Interviewer: The target is a phosphopantetheine-binding protein from Actinoalloteichus.

Target sequence: MNHDHDHLENTLRDVLVSTLELGVPRDTVPARGLLDTLGLDSVSCVRFLLAVEREFDIEIGDEDLTPQLVDDLAVLADYVRARTSTANTG

Starting minibinder: RLERILDKVVAKIRELQDEIIREIREGHHEERIRELIKRFYRLEFDFREAVRDEEYGEEAARIVRRIIRMAISQIKEIIEEVERRQ

The two are predicted to dock like this:
């Protein structure tokens, strides 16, 4: 269902805007092509992913810490969902 | 003090990444680009030593490692893009 993806993706947009202090409404953040559209460098990507780790209480492994994980919110949302689903037993 | 040290290394990482990307786009030799990439590892090492005894120094070092790995990954994508066009 698109609604579940929309909710998590919008939460990720909120985290992005807040963490990087973009000063824009979350609706202006596109679902993909984030690196070029927002001009995200390695520092900004890591700051965002660290904030995602904190928001969802997950650990993103070094092997998964890639520009591709940041560039597409659907990909990031799937990643977060998979790791929070395994952690929801705690 | 830790925050200032972190800010300095972050600035150096950004400058180095910009220089490497410029070298790749100008078509410079692979050896030159590889040498510049090695400077990331030197920055990481120097930072870890500078914060070794700092409170939260290990966490800061982990952050710097992650930033450098992200930067190298972005650089590798640019290299692959340029090679596909040649």
């Amino acid at each position: 269902m698109n609604h579940d993806h929309d909710h998590l993706e919008n939460t990720l947009r909120d985290v992005l805007v807040s963490t990087l202090e973009l000063g824009v409404p979350r609706d202006t953040v596109p679902a993909r092509g984030l690196l070029d559209t927002l001009g995200l460098d390695s520092v900004s990507c890591v700051r965002f992913l660290l904030a995602v780790e904190r928001e969802f209480d997950i650990e993103i492994g070094d092997e998964d810490l890639t520009p591709q994980l940041v560039d597409d919110l659907a990909v990031l949302a799937d990643y977060v969902r998979a790791r929070t689903s395994t952690a929801n037993t705690g | 003090r830790l925050e200032r040290i972190l800010d300095k290394v972050v600035a150096k990482i950004r400058e180095l990444q910009d220089e490497i990307i410029r070298e790749i786009r100008e078509g410079h030799h692979e050896e030159r680009i590889r040498e510049l990439i090695k400077r990331f590892y030197r920055l990481e090492f120097d930072f870890r030593e500078a914060v070794r005894d700092e409170e939260y120094g290990e966490e800061a070092a982990r952050i710097v490692r992650r930033i450098i790995r992200m930067a190298i990954s972005q650089i590798k994508e640019i290299i692959e893009e340029v090679e596909r066009r040649q």

Designer: All structures and binding outcomes here are computed predictions, not measurements.

Interviewer: The first variant is R66Q+Q74F, in the binder's third helix. R66 forms salt bridges with target E53 and D62, hydrogen-bonds to the I60 backbone and lies against V46, L50 and L65. Q74 meets the target's S42 backbone and P67.

Designer: Predicted binding is weaker. F74 spreads over target L35, D41, S42, C45 and P67, but Q66 keeps only V46 and L65. Losing charge beside acidic residues may outweigh the added packing.

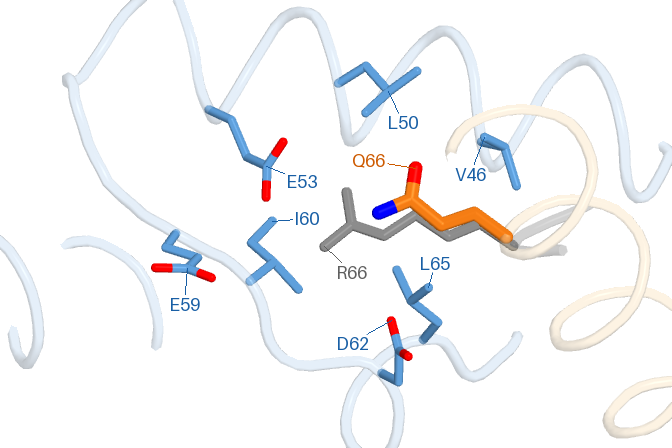
R66Q near target E53, I60 and D62, with the old side chain gray, the new one orange and target residues blue. In every panel, a dashed line is a polar contact in that particular model; only those that persist from model to model count as bonds in the text.

Interviewer: What about Q74M+I78L? Binder I78 has no steady target contact.

Designer: Computed binding goes up, and this becomes the parent sequence. M74 rests on target D41, S42 and P67, while L78 makes no lasting contact. Flexible, nonpolar methionine plausibly suits this patch, though the substitutions aren't separated.

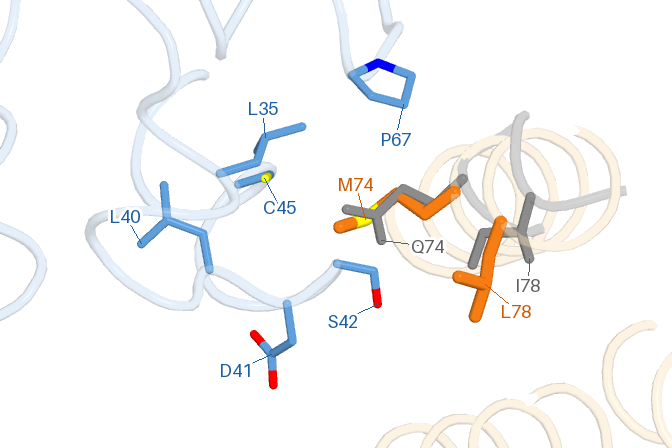
Q74M+I78L with target D41, S42 and P67.

Interviewer: A71S alters a third-helix alanine that only grazes target S42.

Designer: The prediction is essentially unchanged, so alanine stays. S71 hydrogen-bonds to that serine, perhaps only repaying the cost of taking its hydroxyl out of water.

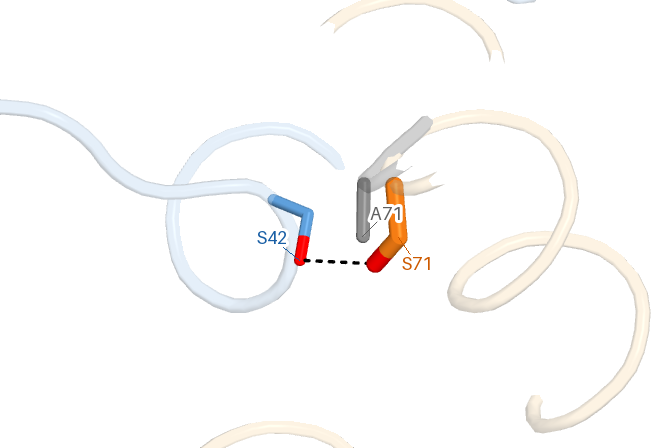
A71S beside target S42.

Interviewer: R66A+M74G removes the arginine that reaches target E53 and D62, and the methionine on D41, S42 and P67.

Designer: It is predicted to be severely damaging, with no reliable bound arrangement. Both side chains lose their reach and glycine may loosen the helix, so either substitution could be responsible.

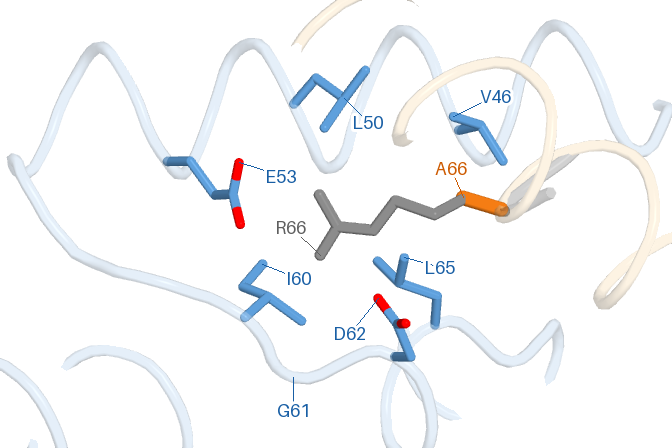
R66A with target E53, I60, D62 and L65.

Interviewer: And R14Q+R62A? First-helix R14 pairs with target D41 and leans on V43; third-helix R62 just brushes target E59.

Designer: It is predicted to be tolerated, but isn't kept. Q14 hydrogen-bonds to target D41 and still covers V43, while A62 loses contact. A neutral polar residue apparently suffices at 14.

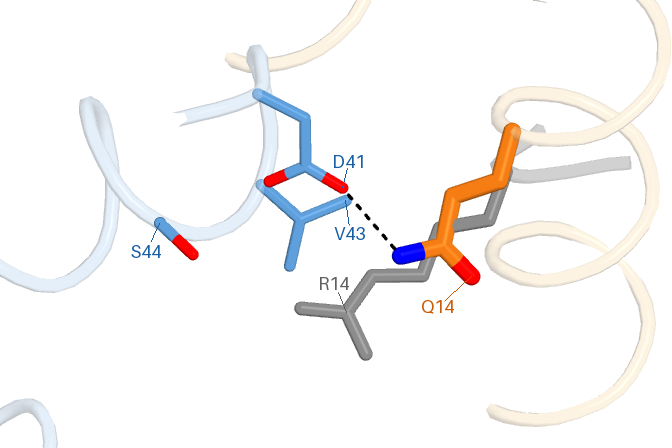
R14Q with target D41, V43 and S44.

Interviewer: R69I+S73R changes the third helix, where R69 lies against target D62 and bonds to its backbone, and S73 touches target P67.

Designer: This comes out ahead in the prediction and becomes the parent sequence. I69 still contacts target D62. R73 hydrogen-bonds to the target's D62 and L65 backbones and runs along L65, T66 and P67, while binder M74 gains target C45. Wider coverage may help, but neither substitution can take sole credit.

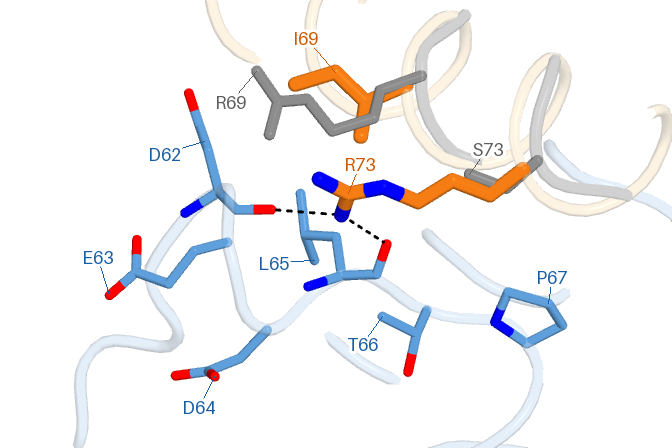
R69I+S73R along target D62, L65, T66 and P67.

Interviewer: How does R65H+M70Q fare? On the same helix, R65 pairs with target D62, and M70 sits among target S42, C45, V46, L65, T66 and P67.

Designer: Computed binding drops sharply, and the model cannot place the binder confidently. I suspect polar glutamine fits poorly in methionine's largely hydrophobic pocket, although the lost charge at 65 could contribute.

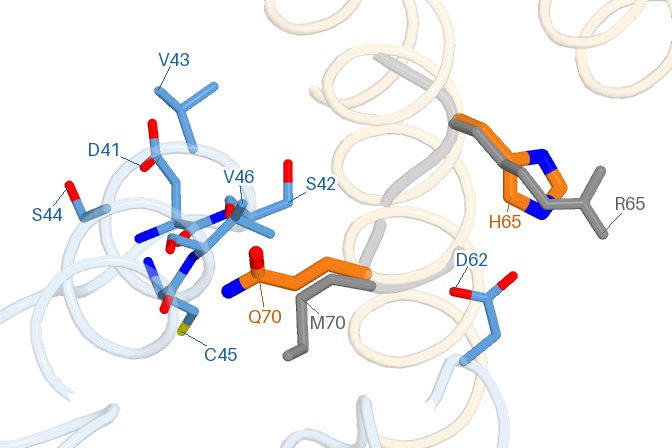
R65H+M70Q laid onto the parent's pose, with target S42, C45, V46 and D62.

Interviewer: D53R reverses a charge in a binder loop with no steady target contact.

Designer: It is inferior by the score. R53 doesn't engage the target either, and binder R62 loses a salt bridge with target E59. Contacts at the substituted position don't explain the result.

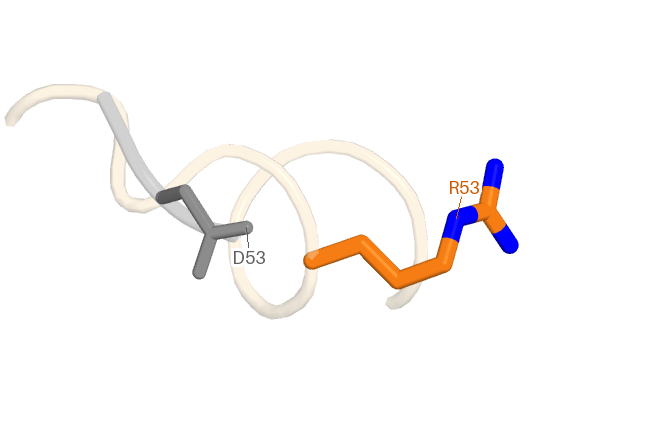
D53R with the old binder laid onto the new pose and no target residue close enough to draw.

Interviewer: In V10K+I67T, first-helix V10 touches target V43, and third-helix I67 covers V43 and V46.

Designer: Predicted binding holds level, and the parent sequence stands. K10 still meets target V43, presumably through its carbon chain, and T67 touches S42 and V43. Binder R66 slips off target V46 and M74 off C45, so this area seems to allow some rearrangement.

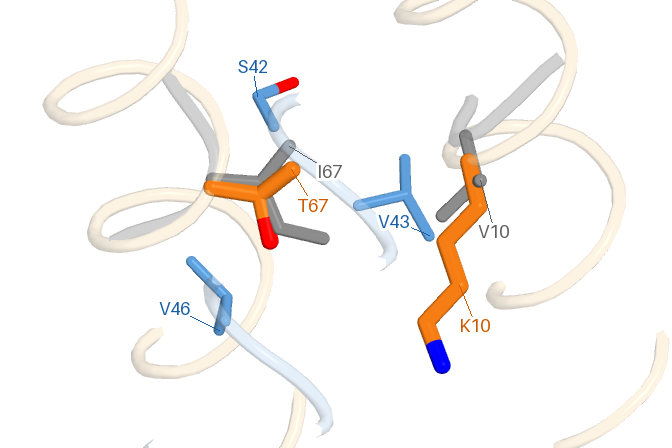
V10K+I67T with target S42, V43 and V46.

Interviewer: I67L+I69P replaces the isoleucine on target V43 and V46 and the one against target D62.

Designer: The variant falls far behind in the prediction. L67 keeps both valines, but P69 loses contact, and binder R66 and R73 shift their packing. Proline lacks the backbone hydrogen a helix needs, so distortion of the main binding helix is the likely cause.

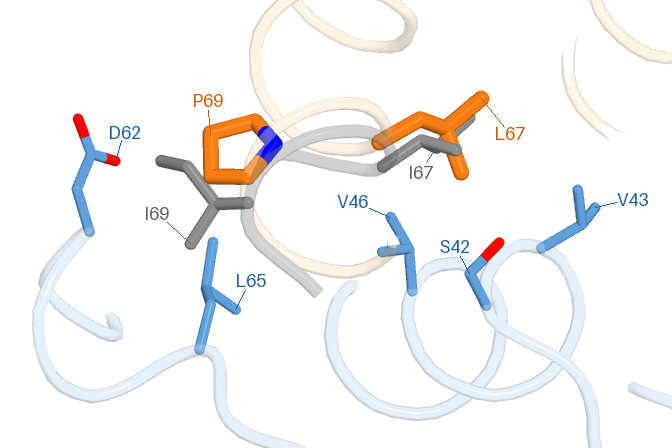
I67L+I69P with target V43, V46 and D62.

Interviewer: What of R14F+R73K? Binder R14 has its salt bridge to target D41, and R73 bonds to the target's D62 and L65 backbones.

Designer: Predicted binding weakens. F14 lies on target D41 and V43 with no polar bond to offer. K73 keeps target T66, P67 and the L65 backbone bond, but loses D62. An aromatic ring probably partners aspartate poorly, though either change could matter.

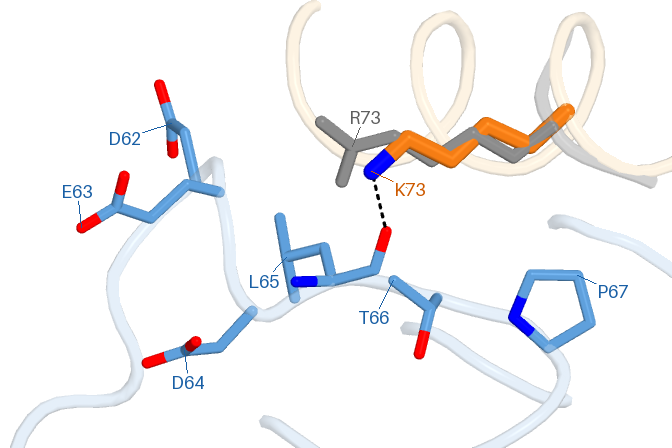
R14F+R73K, showing position 73 with target D62, L65, T66 and P67.

Interviewer: Take R65T+M74L. Binder R65 pairs with target D62, and M74 contacts target D41, S42, C45 and P67.

Designer: Computed binding hardly moves, so neither is adopted. T65 leaves the interface, L74 keeps those partners except C45, and binder E77 gains packing on target P67. The salt bridge at 65 looks dispensable, which points further toward M70Q in the earlier pair.

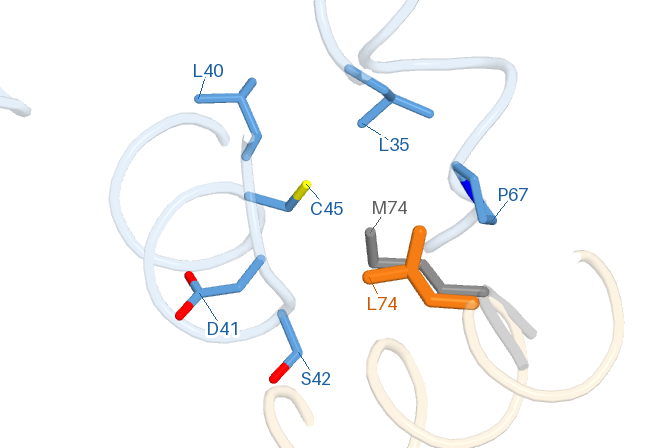
R65T+M74L, showing position 74 with target D41, S42, C45 and P67.

Interviewer: R62I+R66V exchanges binder arginines for branched hydrophobics. R62 pairs with target E59; R66 holds target E53 and the I60 backbone, and touches V46 and L65.

Designer: Predicted binding is much weaker. Binder I62 has no steady partner, and V66 retains only target V46 and L65. Since alanine at 62 is tolerated in another variant, the loss of R66's polar contacts is the likelier cause.

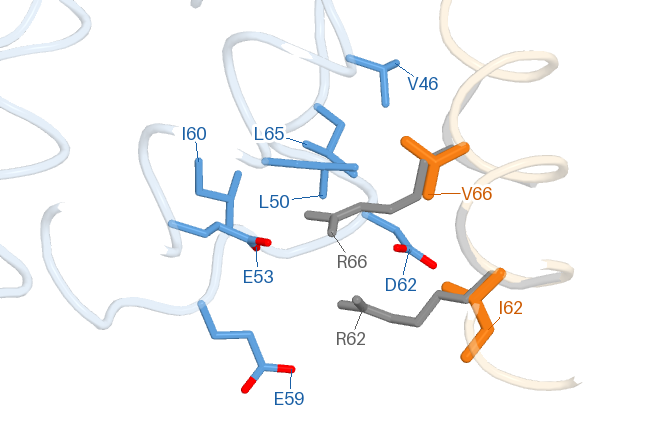
R62I+R66V with target E53, E59, I60 and L65.

Interviewer: Next is I67T+A71P, at the binder isoleucine over target V43 and V46 and the alanine skimming S42.

Designer: It is far inferior by the score, and no convincing complex emerges. T67 is tolerated alongside K10, so proline interrupting the third helix is the main suspect.

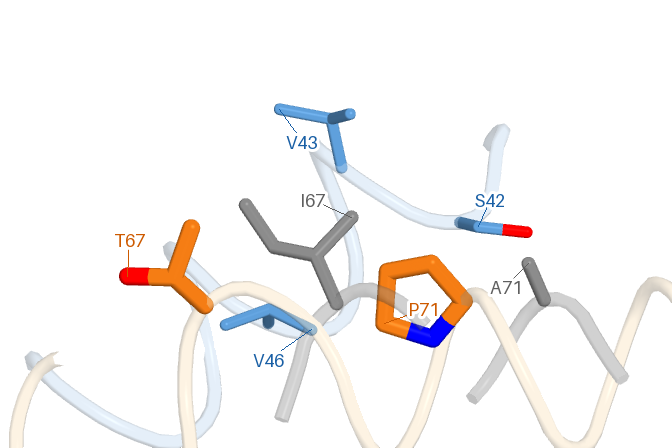
I67T+A71P with target S42, V43 and V46.

Interviewer: R14Q+R73E alters the binder's partner for target D41 and reverses the charge lying along target L65, T66 and P67.

Designer: The prediction shows no real change, and the parent sequence remains. Q14 again bonds to target D41. E73 keeps only target P67, while binder I69 gains L65. R73's backbone bonds therefore seem optional, making F14 the likelier problem in R14F+R73K.

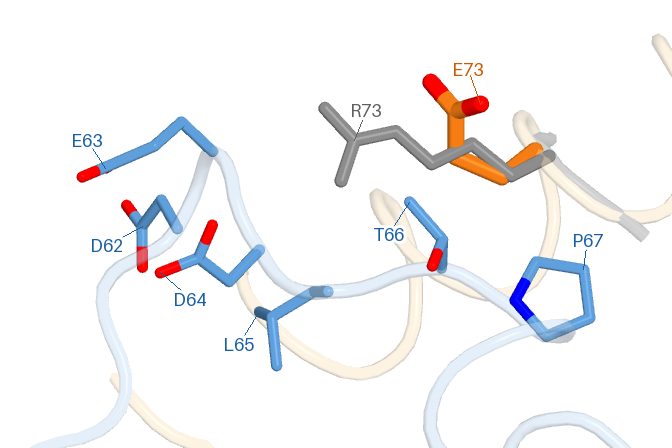
R14Q+R73E, showing position 73 with target D62, L65, T66 and P67.

Interviewer: M70E+M74R puts charges in place of binder M70, nestled by target C45, V46 and L65, and M74, beside S42 and P67.

Designer: Computed binding plunges, leaving the binder's placement uncertain. Burying charges against nonpolar surface is costly, a plausible explanation here, though the two effects can't be separated.

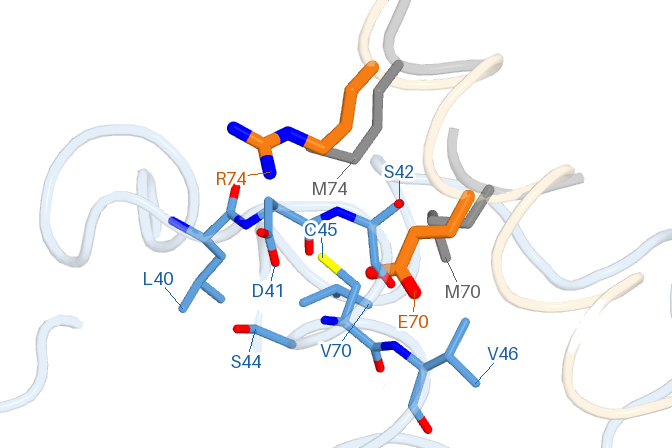
M70E+M74R laid onto the parent's pose, with target D41, S42, C45 and V46.

Interviewer: Consider Q17E+R62P. First-helix Q17 hydrogen-bonds to target S42, and binder R62 pairs with target E59.

Designer: It comes out even in the prediction and isn't retained. E17 bonds to both the side chain and backbone of target S42, but approaches the like charge of D41. P62 loses contact, while binder R66 gains target L50. Gains and losses may cancel.

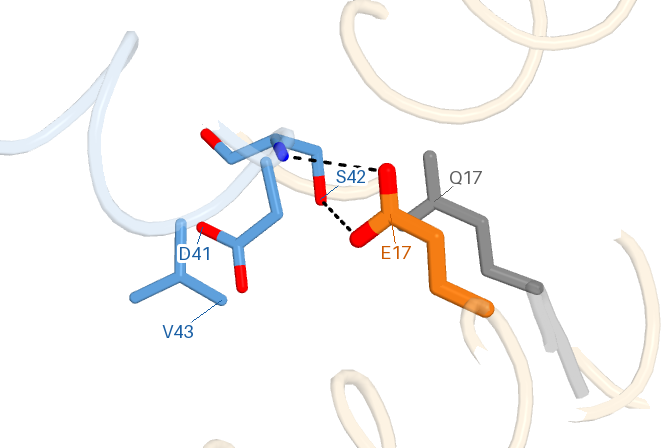
Q17E+R62P, showing position 17 with target D41, S42 and V43.

Interviewer: R73H changes only the binder arginine bonded to the target's D62 and L65 backbones.

Designer: This is predicted to be neutral, so arginine stays. H73 rests on target T66 and P67 without those bonds, and binder I69 again picks up target L65, possibly compensating.

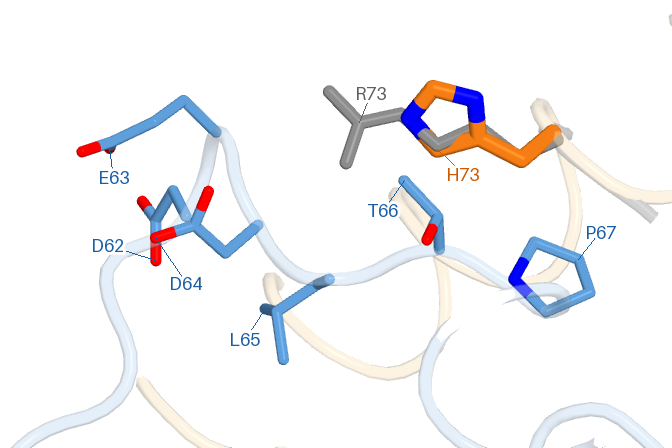
R73H with target D62, L65, T66 and P67.

Interviewer: And Q17E alone, replacing the binder glutamine bonded to target S42?

Designer: Predicted binding is stronger, and this becomes the parent sequence. E17 packs against target S42 and bonds to its side chain and backbone. Carboxylate is a good hydrogen-bond acceptor, which apparently outweighs repulsion from target D41. R62P probably masks this benefit in the paired variant.

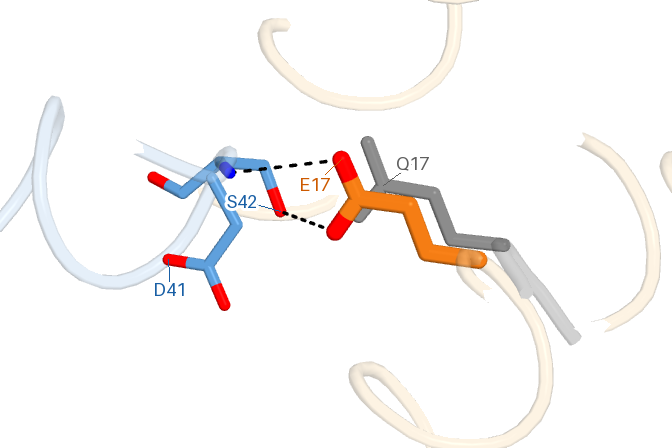
Q17E with target D41 and S42.

Interviewer: Which design is best overall?

Designer: The one carrying Q17E+R69I+S73R+Q74M+I78L, whose predicted binding is far stronger than the start's, with a confidently modelled interface.

Final sequence: RLERILDKVVAKIRELEDEIIREIREGHHEERIRELIKRFYRLEFDFREAVRDEEYGEEAARIVRRIIIMAIRMIKELIEEVERRQ

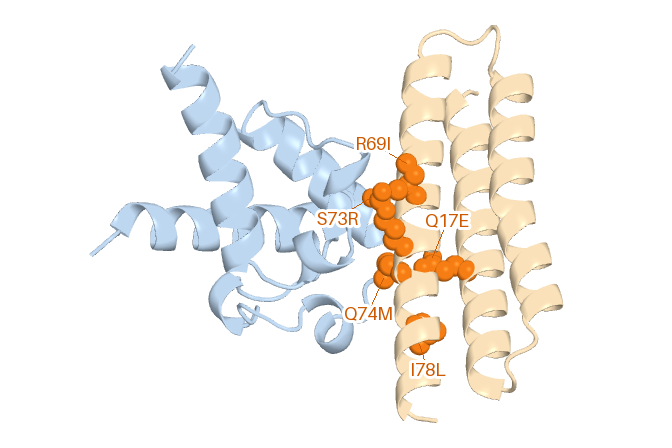
The final complex, with the target pale blue, the binder pale orange and side chains that differ from the start as orange spheres.

Interviewer: What does this target want from a binder?

Designer: The predictions favor an unbroken third helix carrying methionine at 70, in the pocket formed by target C45, V46, L65 and P67, and arginine at 66, reaching target E53 and the I60 backbone. Methionine or leucine suits binder position 74. On the first helix, they favor glutamate at 17 for target S42, and arginine or glutamine at 14 for target D41. Isoleucine at 69 with arginine at 73 is predicted to be advantageous, although 73 accepts other residues, and binder positions 10, 62, 65 and 67 also allow some variation.

Judging mostly from paired substitutions, the predictions argue against proline at 69 or 71, polar or charged replacements for M70, shorter neutral residues at 66 and phenylalanine at 14. They also favor keeping the binder's loop aspartate at 53 over arginine.